# TfoX N-terminal domain and a nanobody: a guided self-test

## The target and its site

The target is a TfoX N-terminal domain-containing protein from Alphaproteobacteria; the sequence may be one domain of it.

Target sequence: MDDRLKTEWYKLVRAMMAAHSDIESGRMMSADALLCRGKVFVFFSTKGGGIGLGARVGREADVSMLGLSHWQHLAPFKTKPPMKDWIVVGEADQAQWRKVADHCYKKALKRT

The binder is a nanobody, a single antibody domain that makes contact mainly through three loops, CDR1 to CDR3.

Starting binder sequence: EVQLVESGGGLVQAGGSLRLSCVASGIDFEGSIMAWYRQPPGNERDWVATISSDDTEYADSVKGRFTVSRDNAKNTLYLQMNSLEPEDTATYYCWDFEEQIWGQGTLVTVSS

Folding the sequences together gives this model.
């Protein structure tokens, strides 16, 4: 279960790094992540929103434009509101992970 | 503007203890997710510990020896390091999740 989604994460990592020389692998705390210019734009989430692709979409993002059916804002803390600039894209939308990662990569380039 | 300033590093003999401090400004400190990383000489930066309002988490290499804590009134993150070993020698950095900003680092050298 986690192994299957983790395998899809590694496939995404290989694809993104092959496509862009300025993407590095790294860590978002304990989680595996991809970085652009030193900042994480996606990571493999295991908490705070279910297991899936954690993605920095930005506060003004219209997530509906990404064609996702099952996503939620990252919410690692019950006593705090969800983090509006991050989403978790679970197994039901795993096929869309590449599109989400591409979107977040492009946004990360503009944040410089 | 987010700023993180580490202090408390120095020379210590193996088996000794140090407490590092990180003073934060420009963030909602009480609601933040913060972490410690370290960079051993000639190596990549590694994750050490994370603290959130709900939880703490540690890398296996430091578990049981290091304790992360915070003082919300002082906007200060701490890392208590006990039973230090030469392999703990590194520049230690604090980091905030929201902006992904690093401090300047504080050098810890553990002599055998």
């Amino acid at each position: 279960m986690d192994d299957r989604l983790k395998t899809e994460w590694y496939k995404l990592v290989r694809a993104m790094m092959a496509a862009h020389s300025d993407i590095e692998s790294g860590r978002m705390m304990s989680a595996d992540a991809l970085l652009c210019r030193g900042k994480v734009f996606v990571f493999f989430s295991t908490k705070g929103g279910g297991i899936g692709l954690g993605a920095r979409v930005g506060r003004e993002a219209d997530v509906s434009m990404l064609g996702l059916s099952h996503w939620q804002h990252l919410a690692p803390f019950k006593t705090k509101p969800p983090m509006k600039d991050w989403i978790v894209v679970g197994e039901a939308d795993q096929a869309q992970w590449r599109k989400v990662a591409d979107h977040c990569y492009k946004k990360a380039l503009k944040r410089t | 503007e987010v700023q993180l300033v580490e202090s408390g590093g120095g020379l210590v003999q193996a088996g000794g203890s140090l407490r590092l401090s990180c003073v934060a400004s420009g963030i909602d400190f009480e609601g933040s997710i913060m972490a410690w990383y370290r960079q051993p000489p000639g190596n990549e930066r590694d994750w050490v510990a994370t603290i959130s309002s709900d939880d703490t988490e540690y890398a296996d290499s430091v578990k049981g020896r290091f304790t992360v804590s915070r003082d919300n009134a002082k906007n200060t993150l701490y890392l208590q390091m006990n039973s230090l070993e030469p392999e703990d020698t590194a520049t230690y950095y604090c980091w905030d999740f929201e902006e992904q900003i690093w401090g300047q680092g504080t050098l810890v050298t553990v002599s055998s």

Structures and binding outcomes alike are computed, not measured. Residues are numbered sequentially along each chain.

The target site mixes greasy and charged surface. Met28, Met29, Phe77, Met83 and Trp86 offer hydrophobic packing, Arg56, Arg59, Lys39, Lys47 and Lys80 bring positive charge, and Asp85 adds a negative one. On the starting binder, CDR2 faces Phe77 and Lys47, while CDR3 covers the methionines and the Lys39–Val40 strand.

The starting design is the first baseline. Each mutant is built on the current baseline and replaces it only if predicted to bind better.

## The Phe77 loop and the methionine patch

Q: Would Ser52 to Pro, Ser53 to Lys and Gln100 to Met together strengthen how the binder grips the target?

A: No, the predicted grip is far weaker. In the baseline, Ser52 packs on target Phe77, Ser53 grazes Lys80, and the Gln100 side chain hydrogen-bonds to the backbone of Val40. The mutant's own pose is too uncertain to read. One likely factor is that Met cannot replace Gln's hydrogen bond.

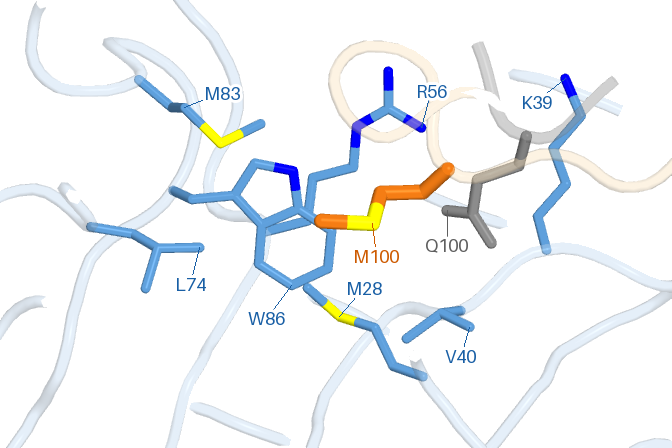
Close-up of Gln100 to Met near target Lys39, Val40 and Trp86, with the old side chain gray, the new one orange and the target's residues blue. These views use one predicted model apiece and draw its polar contacts as dashes; the text goes by what most predictions agree on, which may be fewer bonds.

Q: Is binding to the target preserved in the Ile33 to Val, Glu98 to Tyr variant?

A: No, it is predicted to be reduced. Val33 still packs on target Phe77, as Ile33 does. Glu98 gives up its salt bridge with Arg59 and its backbone hydrogen bond to Arg56, and Tyr98 packs on Met83 instead. Glu57's salt bridge with Lys47 also disappears. Tyr carries no charge to pair with Arg59, which probably contributes.

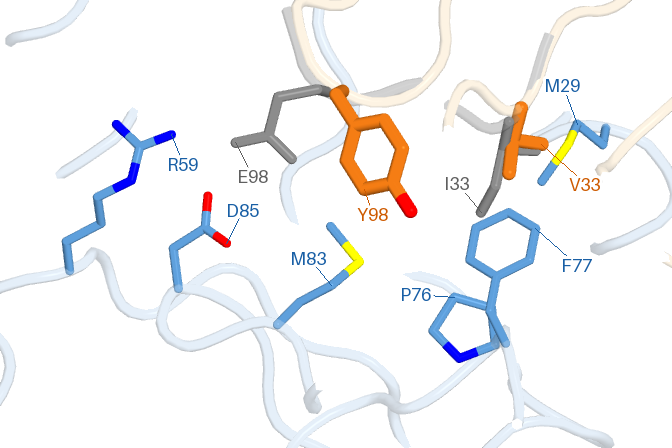
Close-up of Ile33 to Val and Glu98 to Tyr, with target Arg59, Phe77, Met83 and Asp85.

Q: Does combining Gly31 to Phe, Ser52 to Arg and Phe97 to Tyr give the target a stronger partner than the baseline?

A: No, a much weaker one, by prediction. Phe97 starts out packed against target Met28, Met29, Met83 and Trp86, Ser52 against Phe77, and Gly31 only just reaches Lys80. No reliable new contacts can be read. Arg52 may suffer from adding positive charge near Lys80, but the three substitutions cannot be separated.

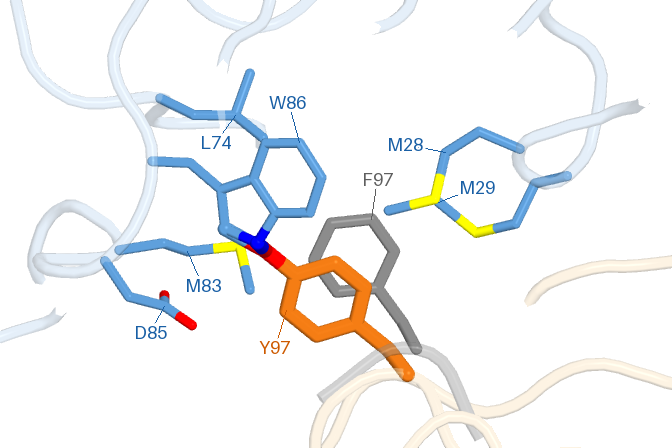
Close-up of Phe97 to Tyr among target Met28, Met29, Met83 and Trp86.

Q: Does the triple substitution Ser53 to Tyr, Glu57 to Tyr and Trp95 to Gly weaken binding?

A: Yes, severely, according to the model. Glu57 begins with a salt bridge to target Lys47 and a hydrogen bond to Ser30, Trp95 packs on Met28 and Met29, and Ser53 makes slight contact with Lys80. The mutant's placement is unreliable. Gly has no side chain to fill Trp's place, and Tyr cannot supply Glu's charge, so either loss could matter.

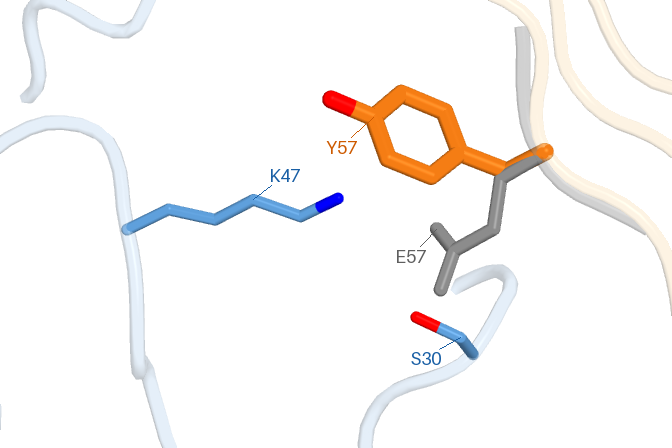
Close-up of Glu57 to Tyr near target Ser30 and Lys47, with the variant laid onto the earlier design's pose.

## The charged rim and the Lys39–Val40 strand

Q: Would Thr50 to Trp with Glu98 to Trp strengthen the binder's grip?

A: No, it is predicted to weaken the grip greatly. Thr50 packs on target Met29 in the baseline, and Glu98 pairs with Arg59 despite lying close to like-charged Asp85. The model cannot settle where the two Trp side chains go. Both are much bulkier than what they replace, and crowding is a plausible cause.

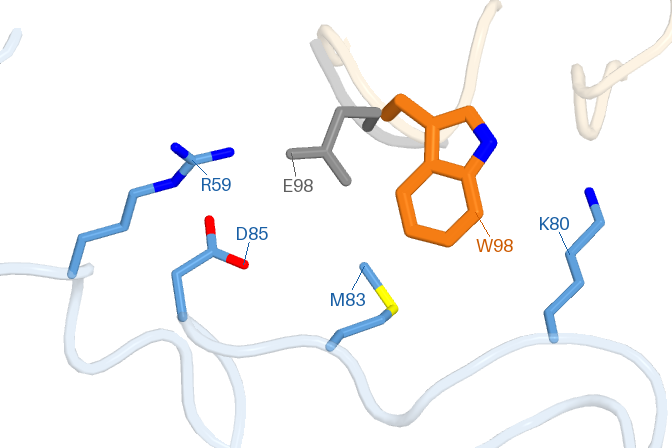
Close-up of Glu98 to Trp beside target Arg59, Met83 and Asp85.

Q: Is binding preserved when Glu30 becomes Trp and Gln100 becomes Phe?

A: No, the prediction is a large reduction. Glu30 has no steady contact with the target, whereas Gln100 packs on Lys39 and Val40 and hydrogen-bonds to Val40's backbone. The new pose is not dependable. Phe100 cannot make that hydrogen bond, a possible reason, though Trp30 may also contribute.

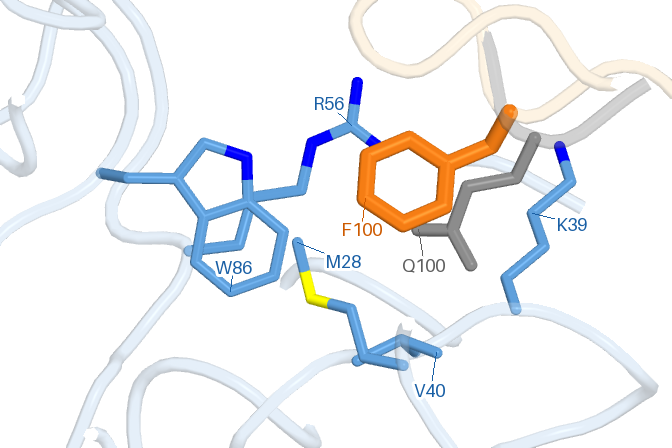
Close-up of Gln100 to Phe against target Lys39, Val40 and Trp86.

Q: Does Glu99 to Asp plus Gln100 to Arg make a stronger partner than the baseline?

A: No, a far weaker one is expected. Glu99 offers a backbone hydrogen bond to target Lys39, next to Gln100's contacts with Lys39 and Val40. What the mutant does there remains unresolved. Arg100 would bring positive charge close to Lys39, so repulsion may play a part.

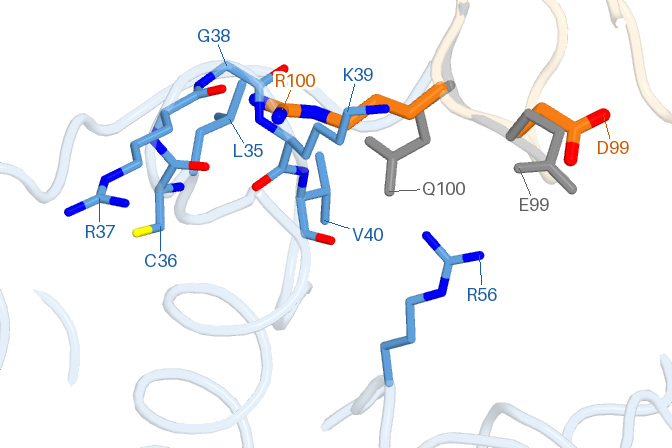
Close-up of Gln100 to Arg and Glu99 to Asp near target Lys39 and Val40, with the variant laid onto the earlier design's pose.

## The hydrophobic center and its edges

Q: Does combining Ile33 to Met, Ser53 to Thr and Phe97 to Leu weaken binding?

A: No, predicted binding looks about the same, so the baseline stays. Met33 reaches target Met29 and Pro76 as well as Phe77. Leu97 keeps only Met83 of Phe97's four partners, and Thr53 brushes Phe77 and Lys80. The gains at Met33 may offset the losses at Leu97.

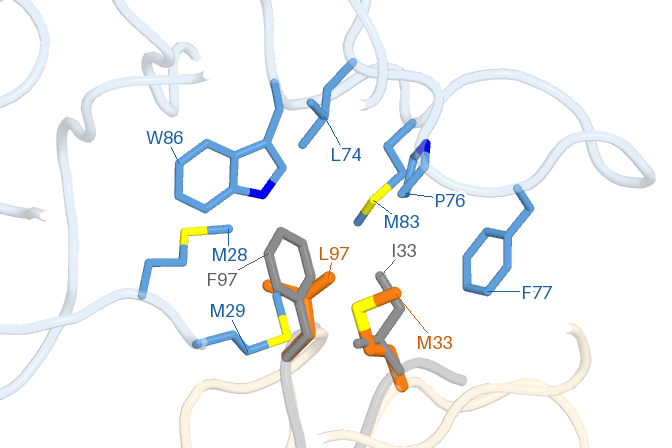
Close-up of Phe97 to Leu and Ile33 to Met, with target Met29, Pro76, Phe77 and Met83.

Q: Would Ser53 to Arg, Phe97 to Arg and Glu99 to His strengthen the grip?

A: No, the model has it much weaker. Phe97 sits in the greasy patch of target Met28, Met29, Met83 and Trp86, Ser53 lies at the edge of Lys80, and Glu99's backbone bonds to Lys39. The new arrangement cannot be trusted in detail. A charged Arg97 is a poor match for a hydrophobic patch, which is one likely reason.

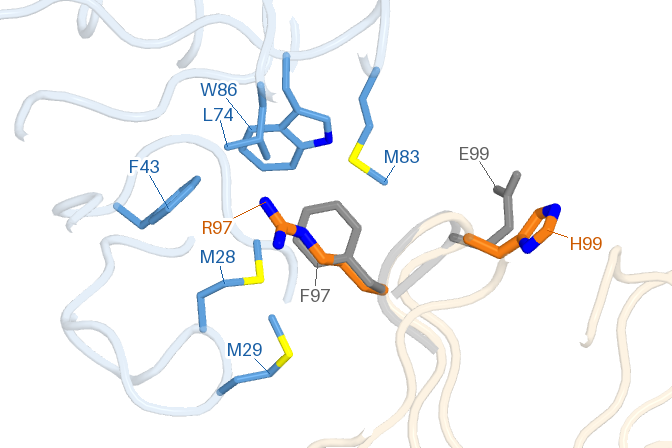
Close-up of Phe97 to Arg and Glu99 to His by target Met28, Met29, Met83 and Trp86, with the variant laid onto the earlier design's pose.

Q: Is binding preserved in the Thr50 to Val, Phe97 to Tyr mutant?

A: No, it is predicted to be reduced. Val50 keeps Thr50's packing on target Met29 and adds Phe77. Tyr97 holds Met28, Met29 and Met83 but loses Trp86, and Trp95 no longer packs on Met29. Tyr's added polarity may suit this greasy patch less well than Phe.

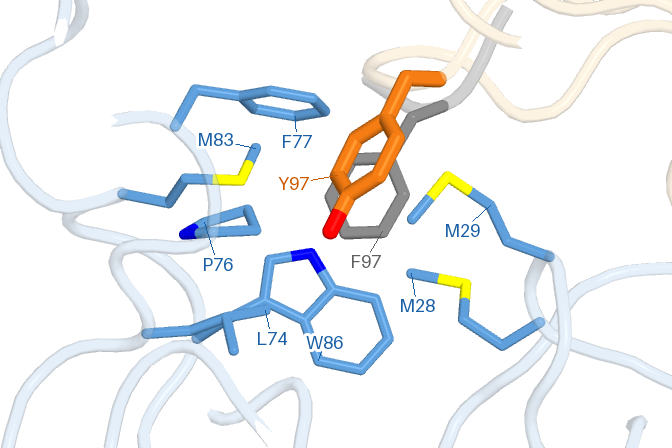
Close-up of Phe97 to Tyr among target Met28, Met29, Met83 and Trp86.

Q: Does Ala35 to Phe with Ser52 to His give the target a stronger partner?

A: No, a far weaker one, by prediction. Ala35 only skims target Met29, and Ser52 packs on Phe77. Neither replacement has a trustworthy position. Both are larger than the originals, so lack of room is a reasonable guess.

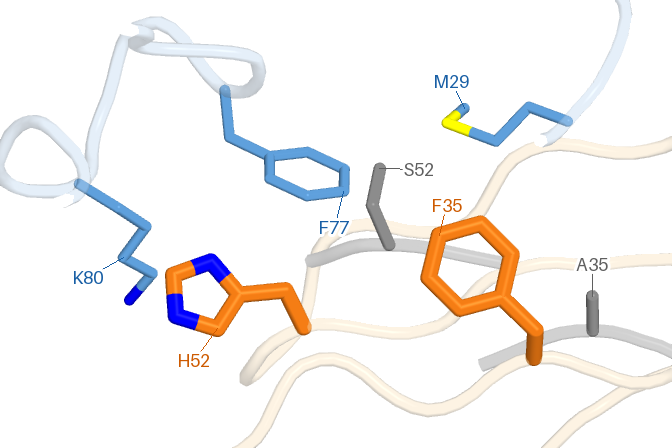
Close-up of Ser52 to His and Ala35 to Phe near target Met29, Phe77 and Lys80.

Q: Does Phe97 to Leu with Ile101 to Val weaken binding?

A: No, it is predicted to strengthen it, and both substitutions carry forward in a new baseline. Leu97 packs on target Met28 and Met83, giving up Met29 and Trp86, while Val101 loses Ile101's faint touch on Lys39. Fewer contacts do not explain a gain, and the pair cannot be split.

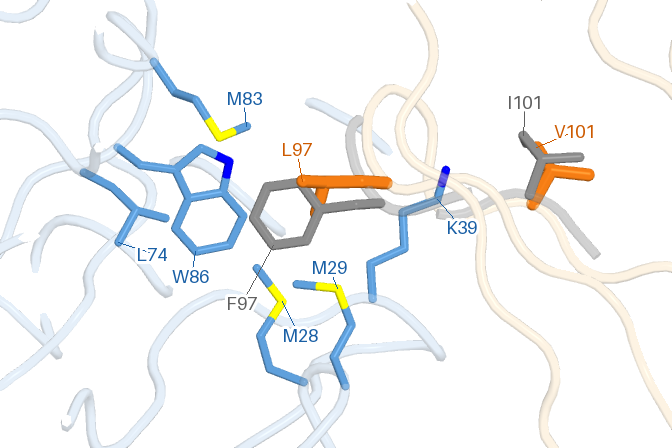
Close-up of Phe97 to Leu and Ile101 to Val, with target Met28, Lys39, Met83 and Trp86.

## The CDR2 rim and the Leu97 pocket

Q: Would Ser53 to Glu, Asp55 to Asn and Glu57 to Tyr strengthen the new baseline's grip?

A: No, the predicted grip is far weaker. Glu53 gains a salt bridge with target Lys80 and a hydrogen bond to Thr79. Against that, Asn55 loses Asp55's packing on Phe77, and Tyr57 packs on Phe77 but drops Glu57's salt bridge with Lys47. Trp95 also leaves Met29. The lost charge pair at Lys47 may outweigh the new one.

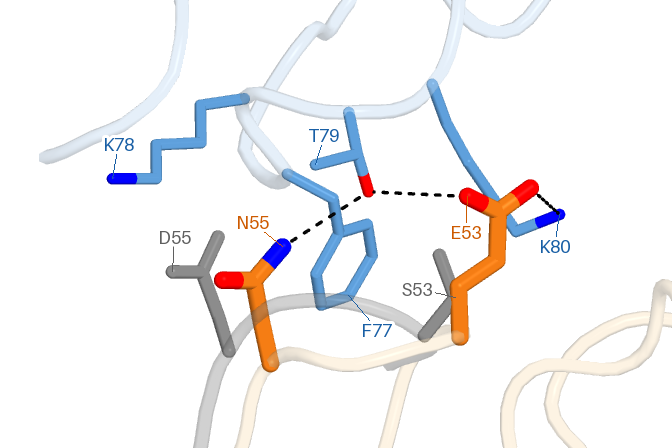
Close-up of Ser53 to Glu and Asp55 to Asn around target Phe77, Lys78, Thr79 and Lys80.

Q: Is binding preserved with Asp54 to Tyr and Leu97 to Val?

A: No, it is predicted to fall sharply. Residue 54 has no steady target contact before or after. Val97 still packs on target Met28, exchanging Met83 for Met29. Trp95 shifts from Met29 to Val40, and Glu99's backbone hydrogen bond to Lys39 is lost. Val is smaller than Leu and may fill the patch less well.

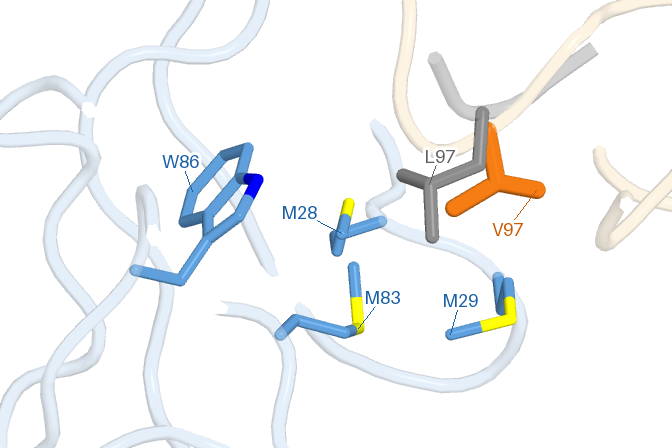
Close-up of Leu97 to Val near target Met28, Met29 and Met83.

## From the Val40 strand to the Lys78–Lys80 loop

Q: Does Gly31 to Asn, Ser52 to Asp and Gln100 to Asp make a stronger partner?

A: No, a much weaker one is predicted. In this baseline, Gly31's backbone hydrogen-bonds to target Lys80, Ser52 packs on Phe77, and Gln100 holds Lys39 and Val40. The mutant's contacts cannot be established. Asp100 is shorter than Gln and may not reach the same partners.

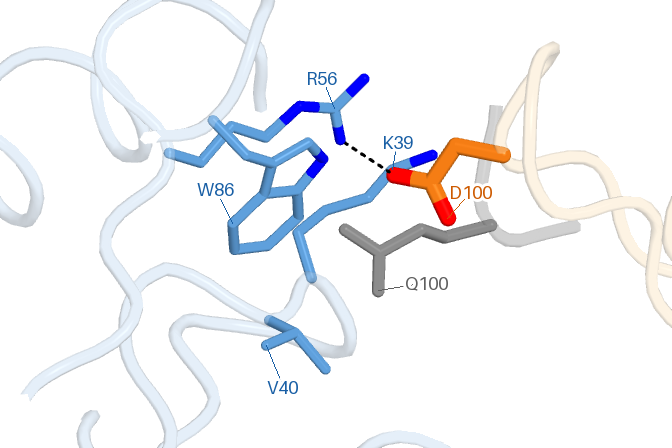
Close-up of Gln100 to Asp near target Lys39 and Val40.

Q: Does Glu57 to Asp plus Gln100 to Leu weaken binding?

A: Yes, by a wide margin in the prediction. Glu57 has its salt bridge with target Lys47, and Gln100 its hydrogen bond to Val40's backbone. No firm pose replaces them. Asp keeps the charge on a shorter side chain, while Leu cannot hydrogen-bond through its side chain; either may contribute.

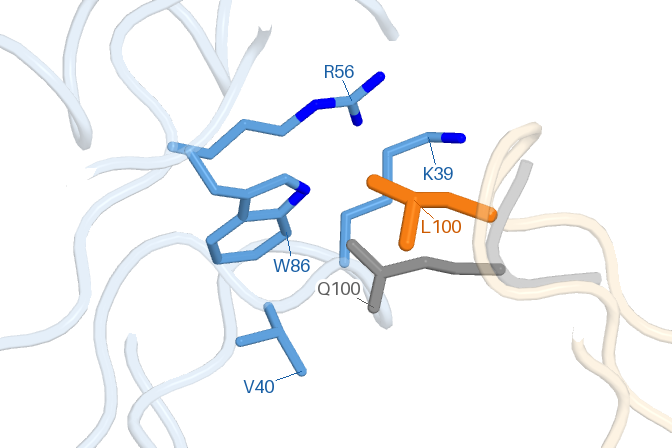
Close-up of Gln100 to Leu by target Lys39, Val40 and Trp86.

Q: Would Ala35 to Lys, Ser52 to Glu and Asp55 to Asn strengthen the grip?

A: No, they are predicted to weaken it heavily. Ala35 lacks a steady contact here, while Ser52 and Asp55 both pack on target Phe77. The modelled pose is too doubtful to show what follows. Glu52 puts a larger, charged group where a small one sits against Phe77, a possible problem.

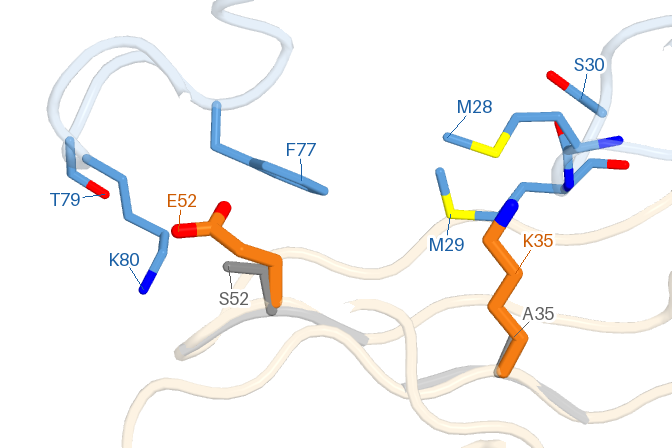
Close-up of Ser52 to Glu and Ala35 to Lys near target Met29, Phe77 and Lys80, with the variant laid onto the earlier design's pose.

Q: Is binding preserved in the Gly31 to Arg, Asp54 to Glu, Asp55 to Glu mutant?

A: Preserved and improved, by prediction, so all three substitutions carry forward. Arg31 keeps the backbone hydrogen bond to target Lys80, and Glu54 still has no steady contact. Glu55 packs on Phe77, Lys78 and Thr79, and its side chain hydrogen-bonds to Thr79 and to the backbone of Lys78 and Thr79. Glu's extra length over Asp probably helps it reach them, though the other two changes may contribute.

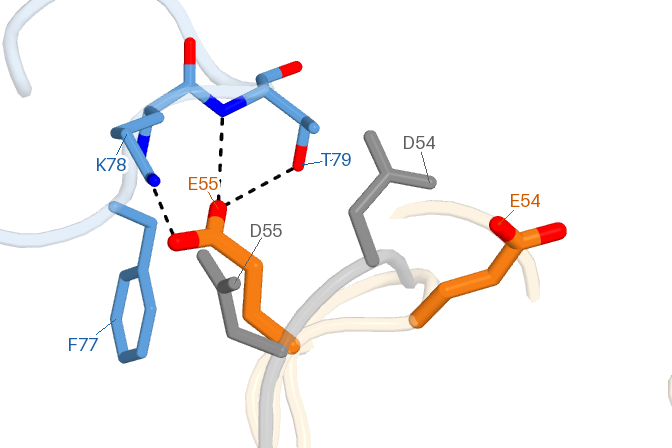
Close-up of Asp55 to Glu and Asp54 to Glu, with target Phe77, Lys78 and Thr79.

## The final design and what this target wants

The last mutant is the overall best, and its predicted binding is far better than the starting design's. It carries Arg31, Glu54, Glu55, Leu97 and Val101. Confidence in its modelled interface is moderate.

Final binder sequence: EVQLVESGGGLVQAGGSLRLSCVASGIDFERSIMAWYRQPPGNERDWVATISSEETEYADSVKGRFTVSRDNAKNTLYLQMNSLEPEDTATYYCWDLEEQVWGQGTLVTVSS

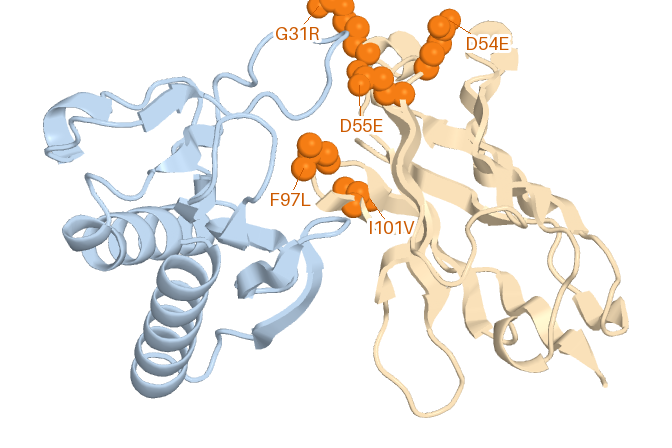
The whole final complex, with the target pale blue, the binder pale orange and the side chains that differ from the start shown as orange spheres.

The predictions favor a hydrophobic residue at binder position 97, facing target Met28 and Met83. Leu does best there, although its gain came alongside Val101; Tyr, Arg and Val all appear in weaker mutants. Trp95 supports the same patch.

At position 100, they favor Gln, which both packs and hydrogen-bonds at Val40. Met, Phe, Arg, Asp and Leu all accompany large predicted losses, always with another substitution present. Glu57 and Glu98 are best kept as acids facing Lys47 and Arg59, and even Asp at 57 comes with a large loss.

Position 52 seems to want a small residue against Phe77, since every larger replacement tried falls in a much weaker mutant. Glu55 suits the neighboring Lys78–Thr79 loop, whereas Asn55 appears only in weaker designs.

What to avoid, on this evidence, is bulk at positions 35, 50 and 52, charge in the methionine patch, and trading away the acids that meet the target's Lys and Arg residues. Because most substitutions were tested together, these remain modelled tendencies, not proven rules.